Designing a minibinder against Helicobacter xanthine-guanine phosphoribosyltransferase

A glutamate on a surface helix, with a lysine on either side, marks the middle of the binding site on Helicobacter xanthine-guanine phosphoribosyltransferase. A hydrophobic patch lies toward one end of this helix, and a leucine sits in the loop beyond the other. All structures and effects on binding described here come from computation, and none has been measured.

Target sequence: MHYSYETFLKDSLKLVEQVEQICGIPEALVCVMRGGMTLAHFLSLHWNLREVYGINAISYDTTNRQNALKIENIPTIKDYLKTILVVDEIVDSGNSLEAVLKVLQEKHLDKKFYSASLFQKTSAKYKADAFLKDAPEWIDFFWEVDLKNFKSH

Starting minibinder, 67 residues: SSRLAGMDDLEVLRAMYAYLKENPVPEAARARLLELSERYVQAYGDDAERARIMAEIRRIFGALLAQ

Structure prediction before any mutation:
């Protein structure tokens, strides 16, 4: 399924409504890199938020053929910011989101973290606080494929 | 017995942060606990290292609570 820019704009407005019902307008965003970048950028502009942070969750296989998860670039979020939204484009297993929320909370003990995504797998064991759509088997997000497929005229 | 014995690691960190915010503590103990807290967060995924760091946090913070 191709996920177009136009669909993304409509969906992002619906996600904004859900987030505002759950926590109000967040005071800052944390983007799960890289997949959350496009959504975080558009939401930051919509809410006129200048405090946008990134965090990396990197999967790798261990010698025992177990997936391990490394969290890097855990942000220092300014003290006065209390309500923080963590954004990603899709929650698959939920492992990355769970880990990111865990380390963010451990580092920022006085803050409240909420989470949002456009898509979520029904099978996800850890779920975002807000999500818009059940994830289909395949998604080609426009920001992933359109540049590669673009033919200049 | 220790006030901390029934707390999980996140509960210990929350209690420590609240205590440091509201109570005078020796500067060395404050600096050490904040350093250990940061190292604990950075050690995500290394259970053995997290356990070693948390044991030290509990020892120092427990001593402050016992005064």
């Amino acid at each position: 399924m191709h996920y177009s820019y136009e669909t993304f704009l409509k969906d992002s407005l619906k996600l904004v409504e859900q987030v505002e019902q759950i926590c109000g307008i967040p005071e800052a965003l944390v983007c799960v890199m890289r997949g959350g970048m496009t959504l975080a950028h558009f939401l930051s502009l919509h809410w006129n938020l200048r405090e946008v942070y990134g965090i990396n969750a990197i999967s790798y296989d261990t010698t025992n053929r177990q997936n391990a998860l490394k969290i890097e670039n855990i942000p220092t979020i300014k003290d006065y910011l209390k309500t923080i939204l963590v954004v990603d484009e899709i929650v698959d297993s939920g492992n990355s989101l769970e880990a990111v929320l865990k380390v963010l909370q451990e580092k920022h003990l006085d803050k409240k973290f909420y989470s949002a995504s456009l898509f979520q797998k029904t099978s996800a064991k850890y779920k975002a606080d807000a999500f818009l759509k059940d994830a289909p088997e395949w998604i080609d997000f426009f920001w992933e494929v359109d540049l590669k497929n673009f033919k200049s005229h | 017995s220790s006030r901390l014995a029934g707390m999980d690691d996140l509960e210990v960190l929350r209690a420590m942060y609240a205590y440091l915010k509201e109570n005078p503590v020796p500067e060395a103990a404050r600096a050490r606990l904040l350093e250990l807290s940061e190292r604990y967060v950075q050690a995500y995924g290394d259970d053995a290292e997290r356990a070693r760091i948390m044991a030290e946090i509990r020892r120092i913070f427990g001593a402050l609570l016992a005064q």

The central glutamate is the target's Glu106. Binder residues Leu10 in helix 1 and Tyr40 and Val41 in helix 2 lie against it, while Arg50 in helix 3 forms a salt bridge with it. The binder's Glu38 pairs with target Lys107, its Tyr44 covers the hydrophobic patch, and its Leu13, Arg14 and Tyr17 gather around target Leu109. Each variant is made from, and compared with, the best design so far, called the template.

Y17V+E38D+Y44F ranks worse than the starting design. Val17 still touches target Leu109, Asp38 keeps the salt bridge to Lys107, and Phe44, in a binder loop, meets target Ile71, Ala99, Lys102 and Val103 as tyrosine does. Two side chains shrink and one sheds a hydroxyl, but their partners stay the same, so the contacts do not explain the loss.

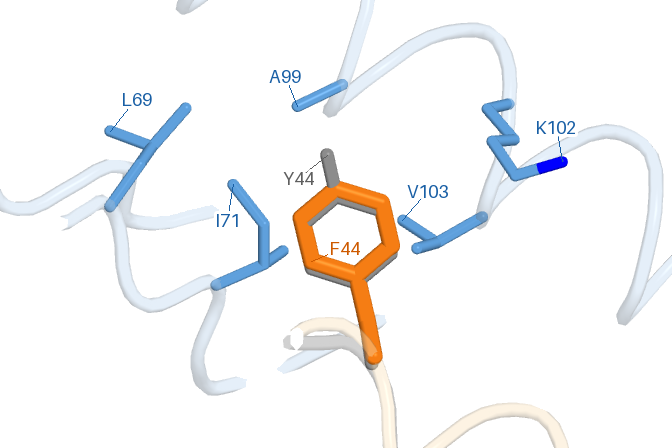
Y44F beside target Leu69, Ile71, Ala99, Lys102 and Val103, with the old side chain in gray, the new one in orange and target residues in blue. Throughout, dashed lines are the polar contacts of just the one model drawn; only those that persist from model to model count as bonds in the text.

With L13M, predicted affinity decreases sharply. Both leucine and methionine reach target Leu109 from helix 1, so no partner is lost. One possible reason is shape: a branched leucine may fit against another leucine better than a longer, more flexible methionine does.

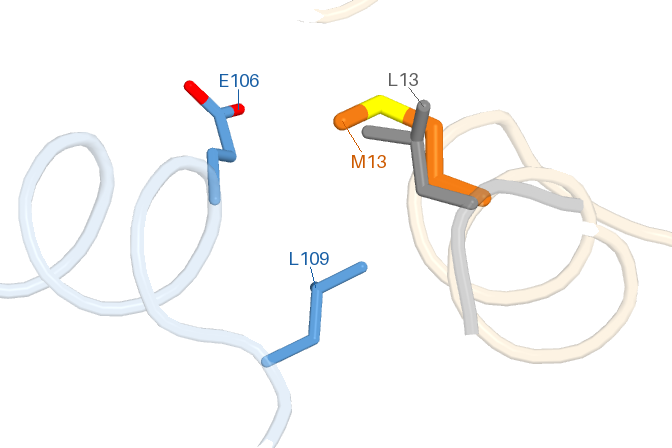
L13M near target Glu106 and Leu109.

V41M brings a large predicted loss. In the template, Val41 rests against target Glu106 and Lys107, whose side chains offer nonpolar stems beneath their charged tips. With methionine the binder cannot be placed reliably, so its new contacts are unknown. The longer side chain may need more room than this spot provides.

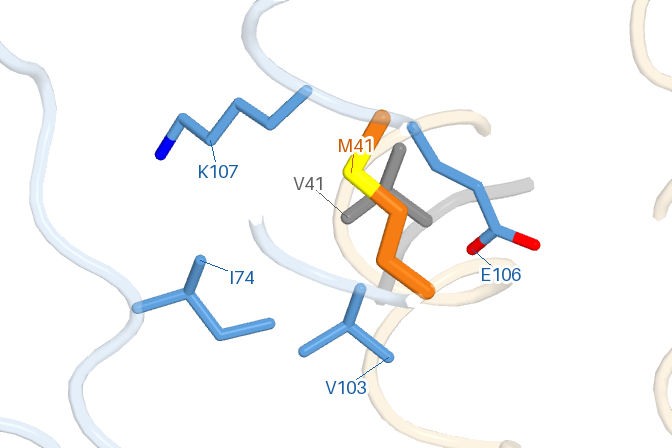
V41M with target Ile74, Val103, Glu106 and Lys107.

The substitution R50Y makes the modelled interaction much weaker. Arg50 has mixed surroundings, attracted to target Glu106 but close to the like charge of Lys102. Neutral tyrosine gives up both the repulsion and the salt bridge, and no dependable binding arrangement emerges. This suggests that the attraction is worth its cost, although the bulky ring could also be at fault.

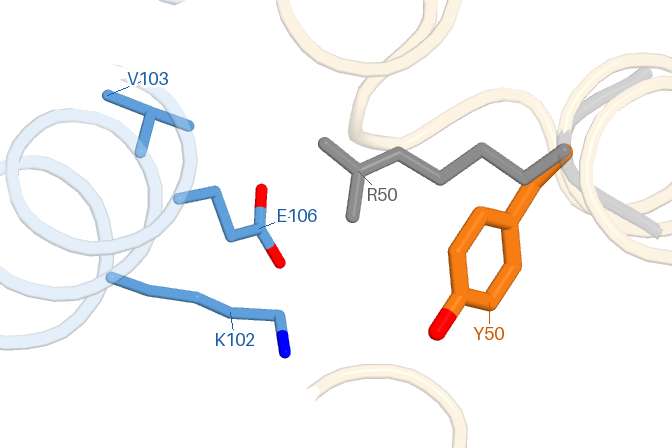
R50Y laid onto the earlier design's pose, beside target Lys102, Val103 and Glu106.

For V41Q, computed binding goes down steeply. A polar amide replaces the small hydrophobic group next to target Glu106 and Lys107, and the binder's position becomes uncertain. Glutamine and methionine differ in polarity, yet both are longer than valine and lack its branch near the backbone, which points to shape as a shared problem.

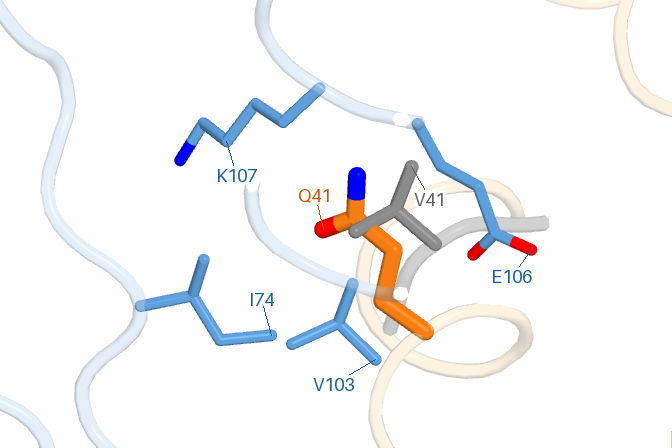
V41Q among target Ile74, Val103, Glu106 and Lys107.

Q42E+Y44F+G62A gives a predicted loss. Binder positions 42 and 62 have no lasting contact with the target before or after, and Phe44 retains the partners of tyrosine. Elsewhere, however, the salt bridge from binder Glu38 to target Lys107 disappears. That may account for the result, though it cannot be traced to any one substitution.

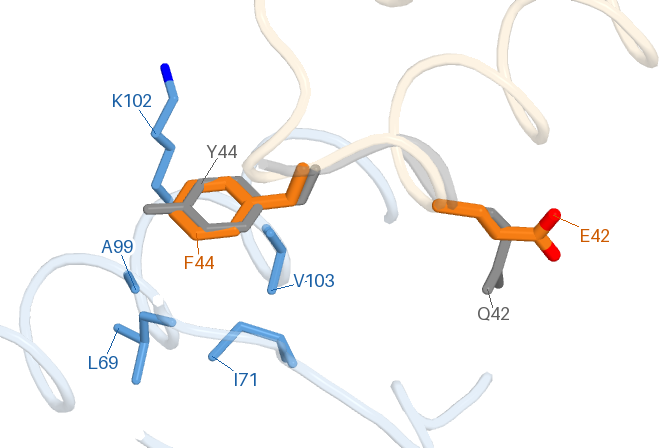
Y44F and Q42E, with target Leu69, Ile71, Ala99, Lys102 and Val103.

The variant L10R+Y40H+Y44Q ranks far worse. It replaces two neighbors of target Glu106, along with the ring over the hydrophobic patch, by more polar side chains, and yields no trustworthy complex. Lost nonpolar packing is a plausible cause, but the three effects cannot be separated.

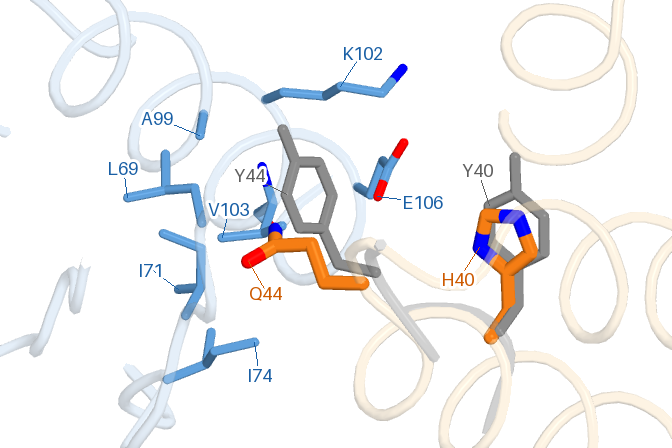
Y44Q and Y40H overlaid on the earlier design's pose, with target Ile71, Ala99, Lys102, Val103 and Glu106 among the residues drawn.

Predicted affinity falls a long way with Y40R. Tyr40 lays its ring against target Glu106, and arginine might seem a natural partner for that acid. Yet the binder no longer has a well-defined placement. The position may need a ring's packing surface more than a positive charge, particularly as the binder's Arg50 already supplies one.

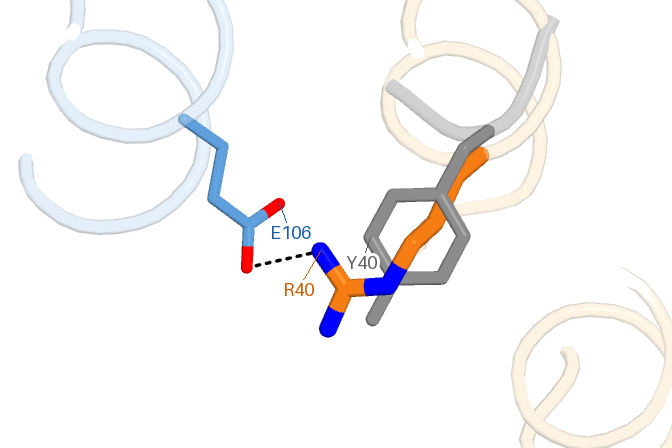
Y40R next to target Glu106.

R14K+E38I+R50M greatly weakens the modelled interaction. Lysine keeps the charge of Arg14, a neighbor of target Leu109, whereas isoleucine and methionine cannot form the template's salt bridges to target Lys107 and Glu106. The new geometry is too uncertain to read. Removing both charge pairs is a likely contributor, though a role for Lys14 cannot be excluded.

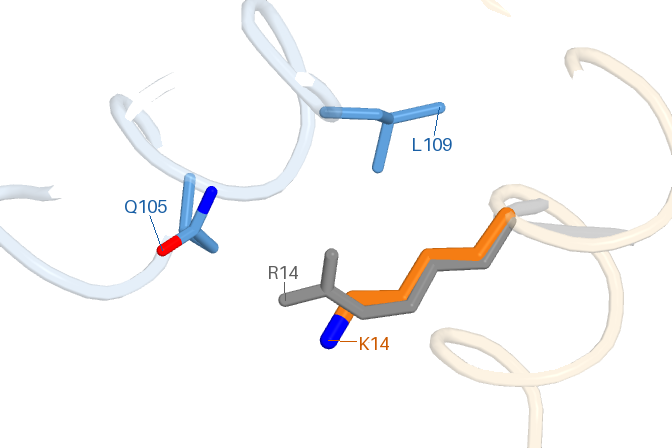
R14K placed on the earlier design's pose, near target Gln105 and Leu109.

With L13F+V41R+Y44F, computed binding drops heavily. A bulky ring replaces the leucine facing target Leu109, a long cation replaces the valine beside Glu106 and Lys107, and binder residue 44 loses its hydroxyl. No reliable contacts can be assigned. The result agrees with the sensitivity of positions 13 and 41 in the single substitutions.

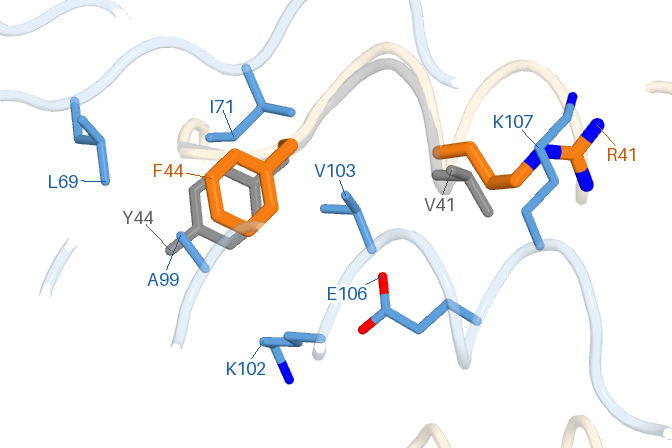
V41R and Y44F superimposed on the earlier design's pose, with target Leu69, Ile71, Ala99, Lys102, Val103, Glu106 and Lys107.

L34E+Y40F+V41I ranks better, and all three helix 2 substitutions enter the template. Position 34 makes no consistent target contact as either residue. Phe40 only grazes target Glu106, where tyrosine lies firmly against it, and Ile41 keeps valine's contacts with Glu106 and Lys107. Isoleucine adds a carbon while preserving the branch near the backbone, which may suit a spot where methionine and glutamine fare badly. Still, the gain belongs to the three together.

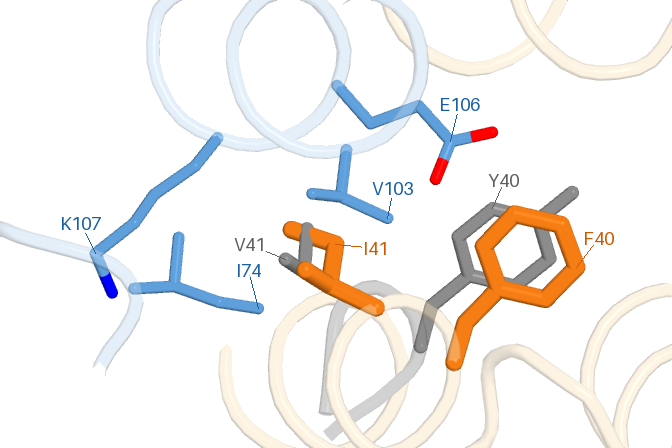
V41I and Y40F with target Ile74, Val103, Glu106 and Lys107.

L10G+F40P+R50M produces a large predicted loss against this template. Glycine removes the side chain that now touches target Gln105 and Glu106, proline replaces the ring at position 40, and methionine cannot pair with the charge of Glu106. Glycine and proline also tend to destabilize helices, so the binder's failure to settle on the target could reflect damage to its fold as well as its interface.

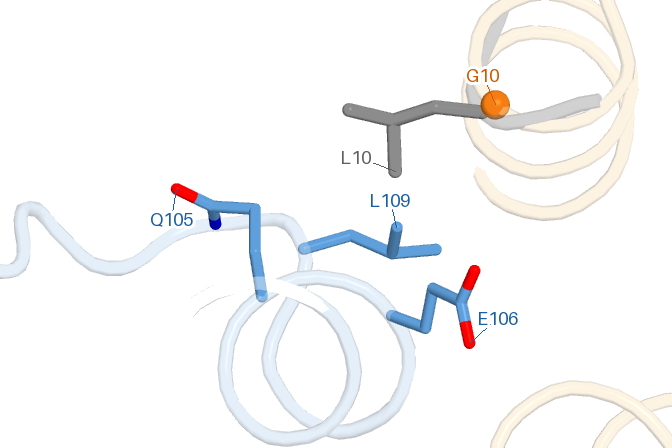
L10G laid onto the earlier design's pose, near target Gln105, Glu106 and Leu109.

With Y17S, predicted affinity increases, and serine is carried forward. Tyr17 in helix 1 leans on target Leu109, whereas Ser17 hardly reaches it. Less contact thus accompanies a better result, which the contacts alone do not explain. Perhaps removing the ring lets neighboring side chains settle more comfortably around the target loop.

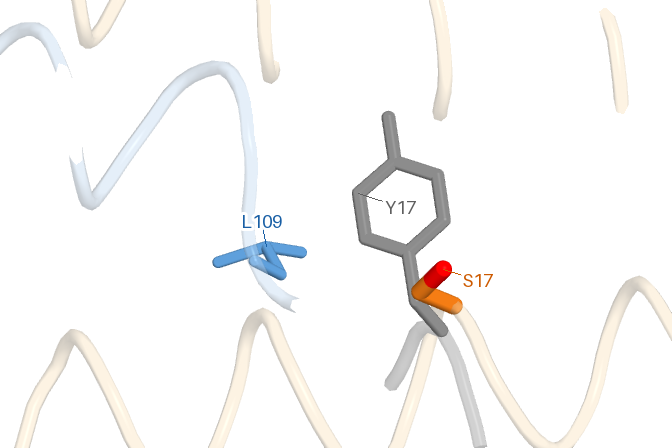
Y17S beside target Leu109.

R14H makes the modelled interaction weaker. In the current template, Arg14 both lies against target Leu109 and forms a hydrogen bond to its backbone. Histidine preserves the packing but loses the bond, probably because it lacks the reach of arginine. The template keeps Arg14.

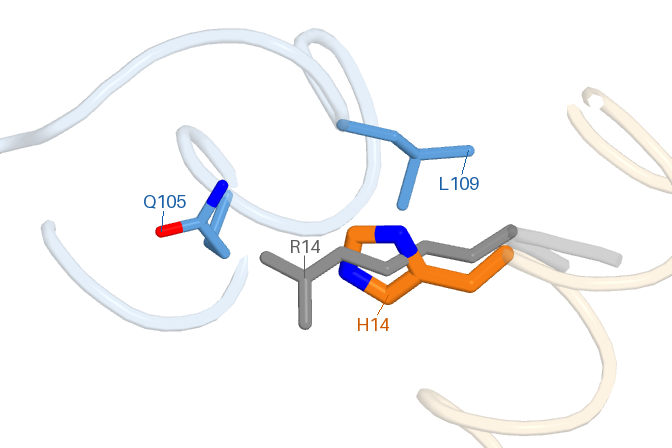
R14H with target Gln105 and Leu109.

For S37H, computed binding goes up, and the substitution joins the template. Ser37 in helix 2 has no stable contact with the target. His37 forms a hydrogen bond to the backbone of target Glu106 and also rests against Leu109. The gain plausibly comes from the two abilities of the imidazole ring, which offers both a polar nitrogen and a flat packing face.

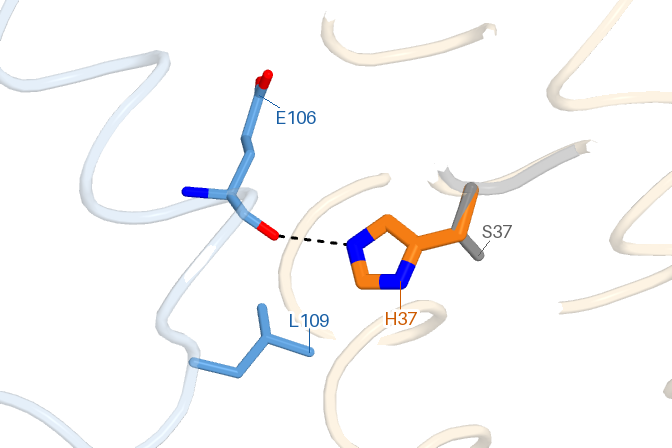
S37H with target Glu106 and Leu109.

L10I+L13R+F40L ranks far worse. In this template, Leu10 contacts target Gln105 and Glu106, Leu13 spans Glu106 and Leu109, and Phe40 sits against Glu106. The variant reshapes the first, charges the second and removes the ring of the third, leaving the binding mode unresolved. A charge beside Leu109 may be especially costly, but it is not tested alone.

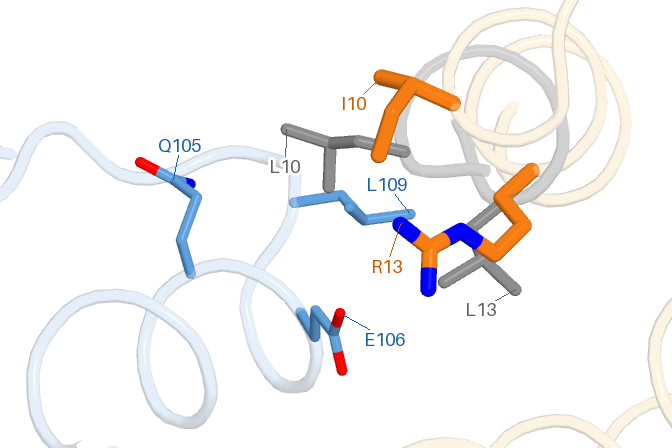
L13R and L10I near target Gln105, Glu106 and Leu109.

The best design overall carries Y17S+L34E+S37H+Y40F+V41I. It ranks far better than the starting design, and its interface is predicted with confidence.

Final sequence: SSRLAGMDDLEVLRAMSAYLKENPVPEAARARLEELHERFIQAYGDDAERARIMAEIRRIFGALLAQ

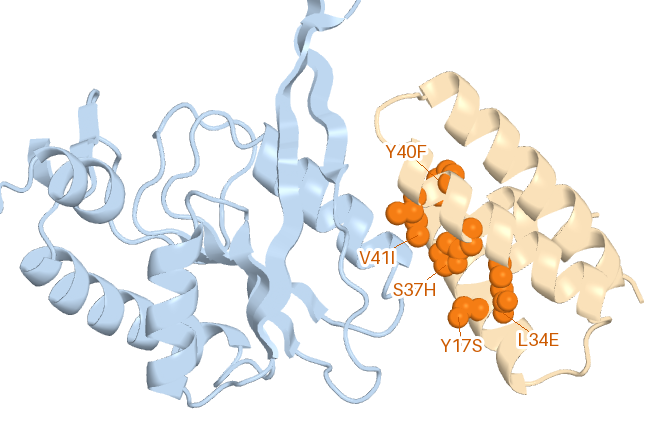
The whole final complex, with the target in pale blue, the binder in pale orange and the side chains that differ from the start as orange spheres.

The predictions favor a binder that surrounds target Glu106 and Leu109 with well-fitted nonpolar side chains: leucines at binder positions 10 and 13, an aromatic ring at 40, and a compact, branched residue such as isoleucine at 41. Tyr44 covers the patch formed by target Ile71, Ala99, Lys102 and Val103. Every variant that replaces it ranks lower, although none changes it alone. At position 17, small serine is preferred to tyrosine.

Around this packing, the favored polar residues are Arg14 and His37, which form hydrogen bonds to the target backbone, and Glu38 and Arg50, which form salt bridges to target Lys107 and Glu106. The clearest things to avoid are methionine at 13, long flexible side chains at 41, arginine at 40, and replacements that give up the hydrogen bond at 14 or the salt bridge at 50.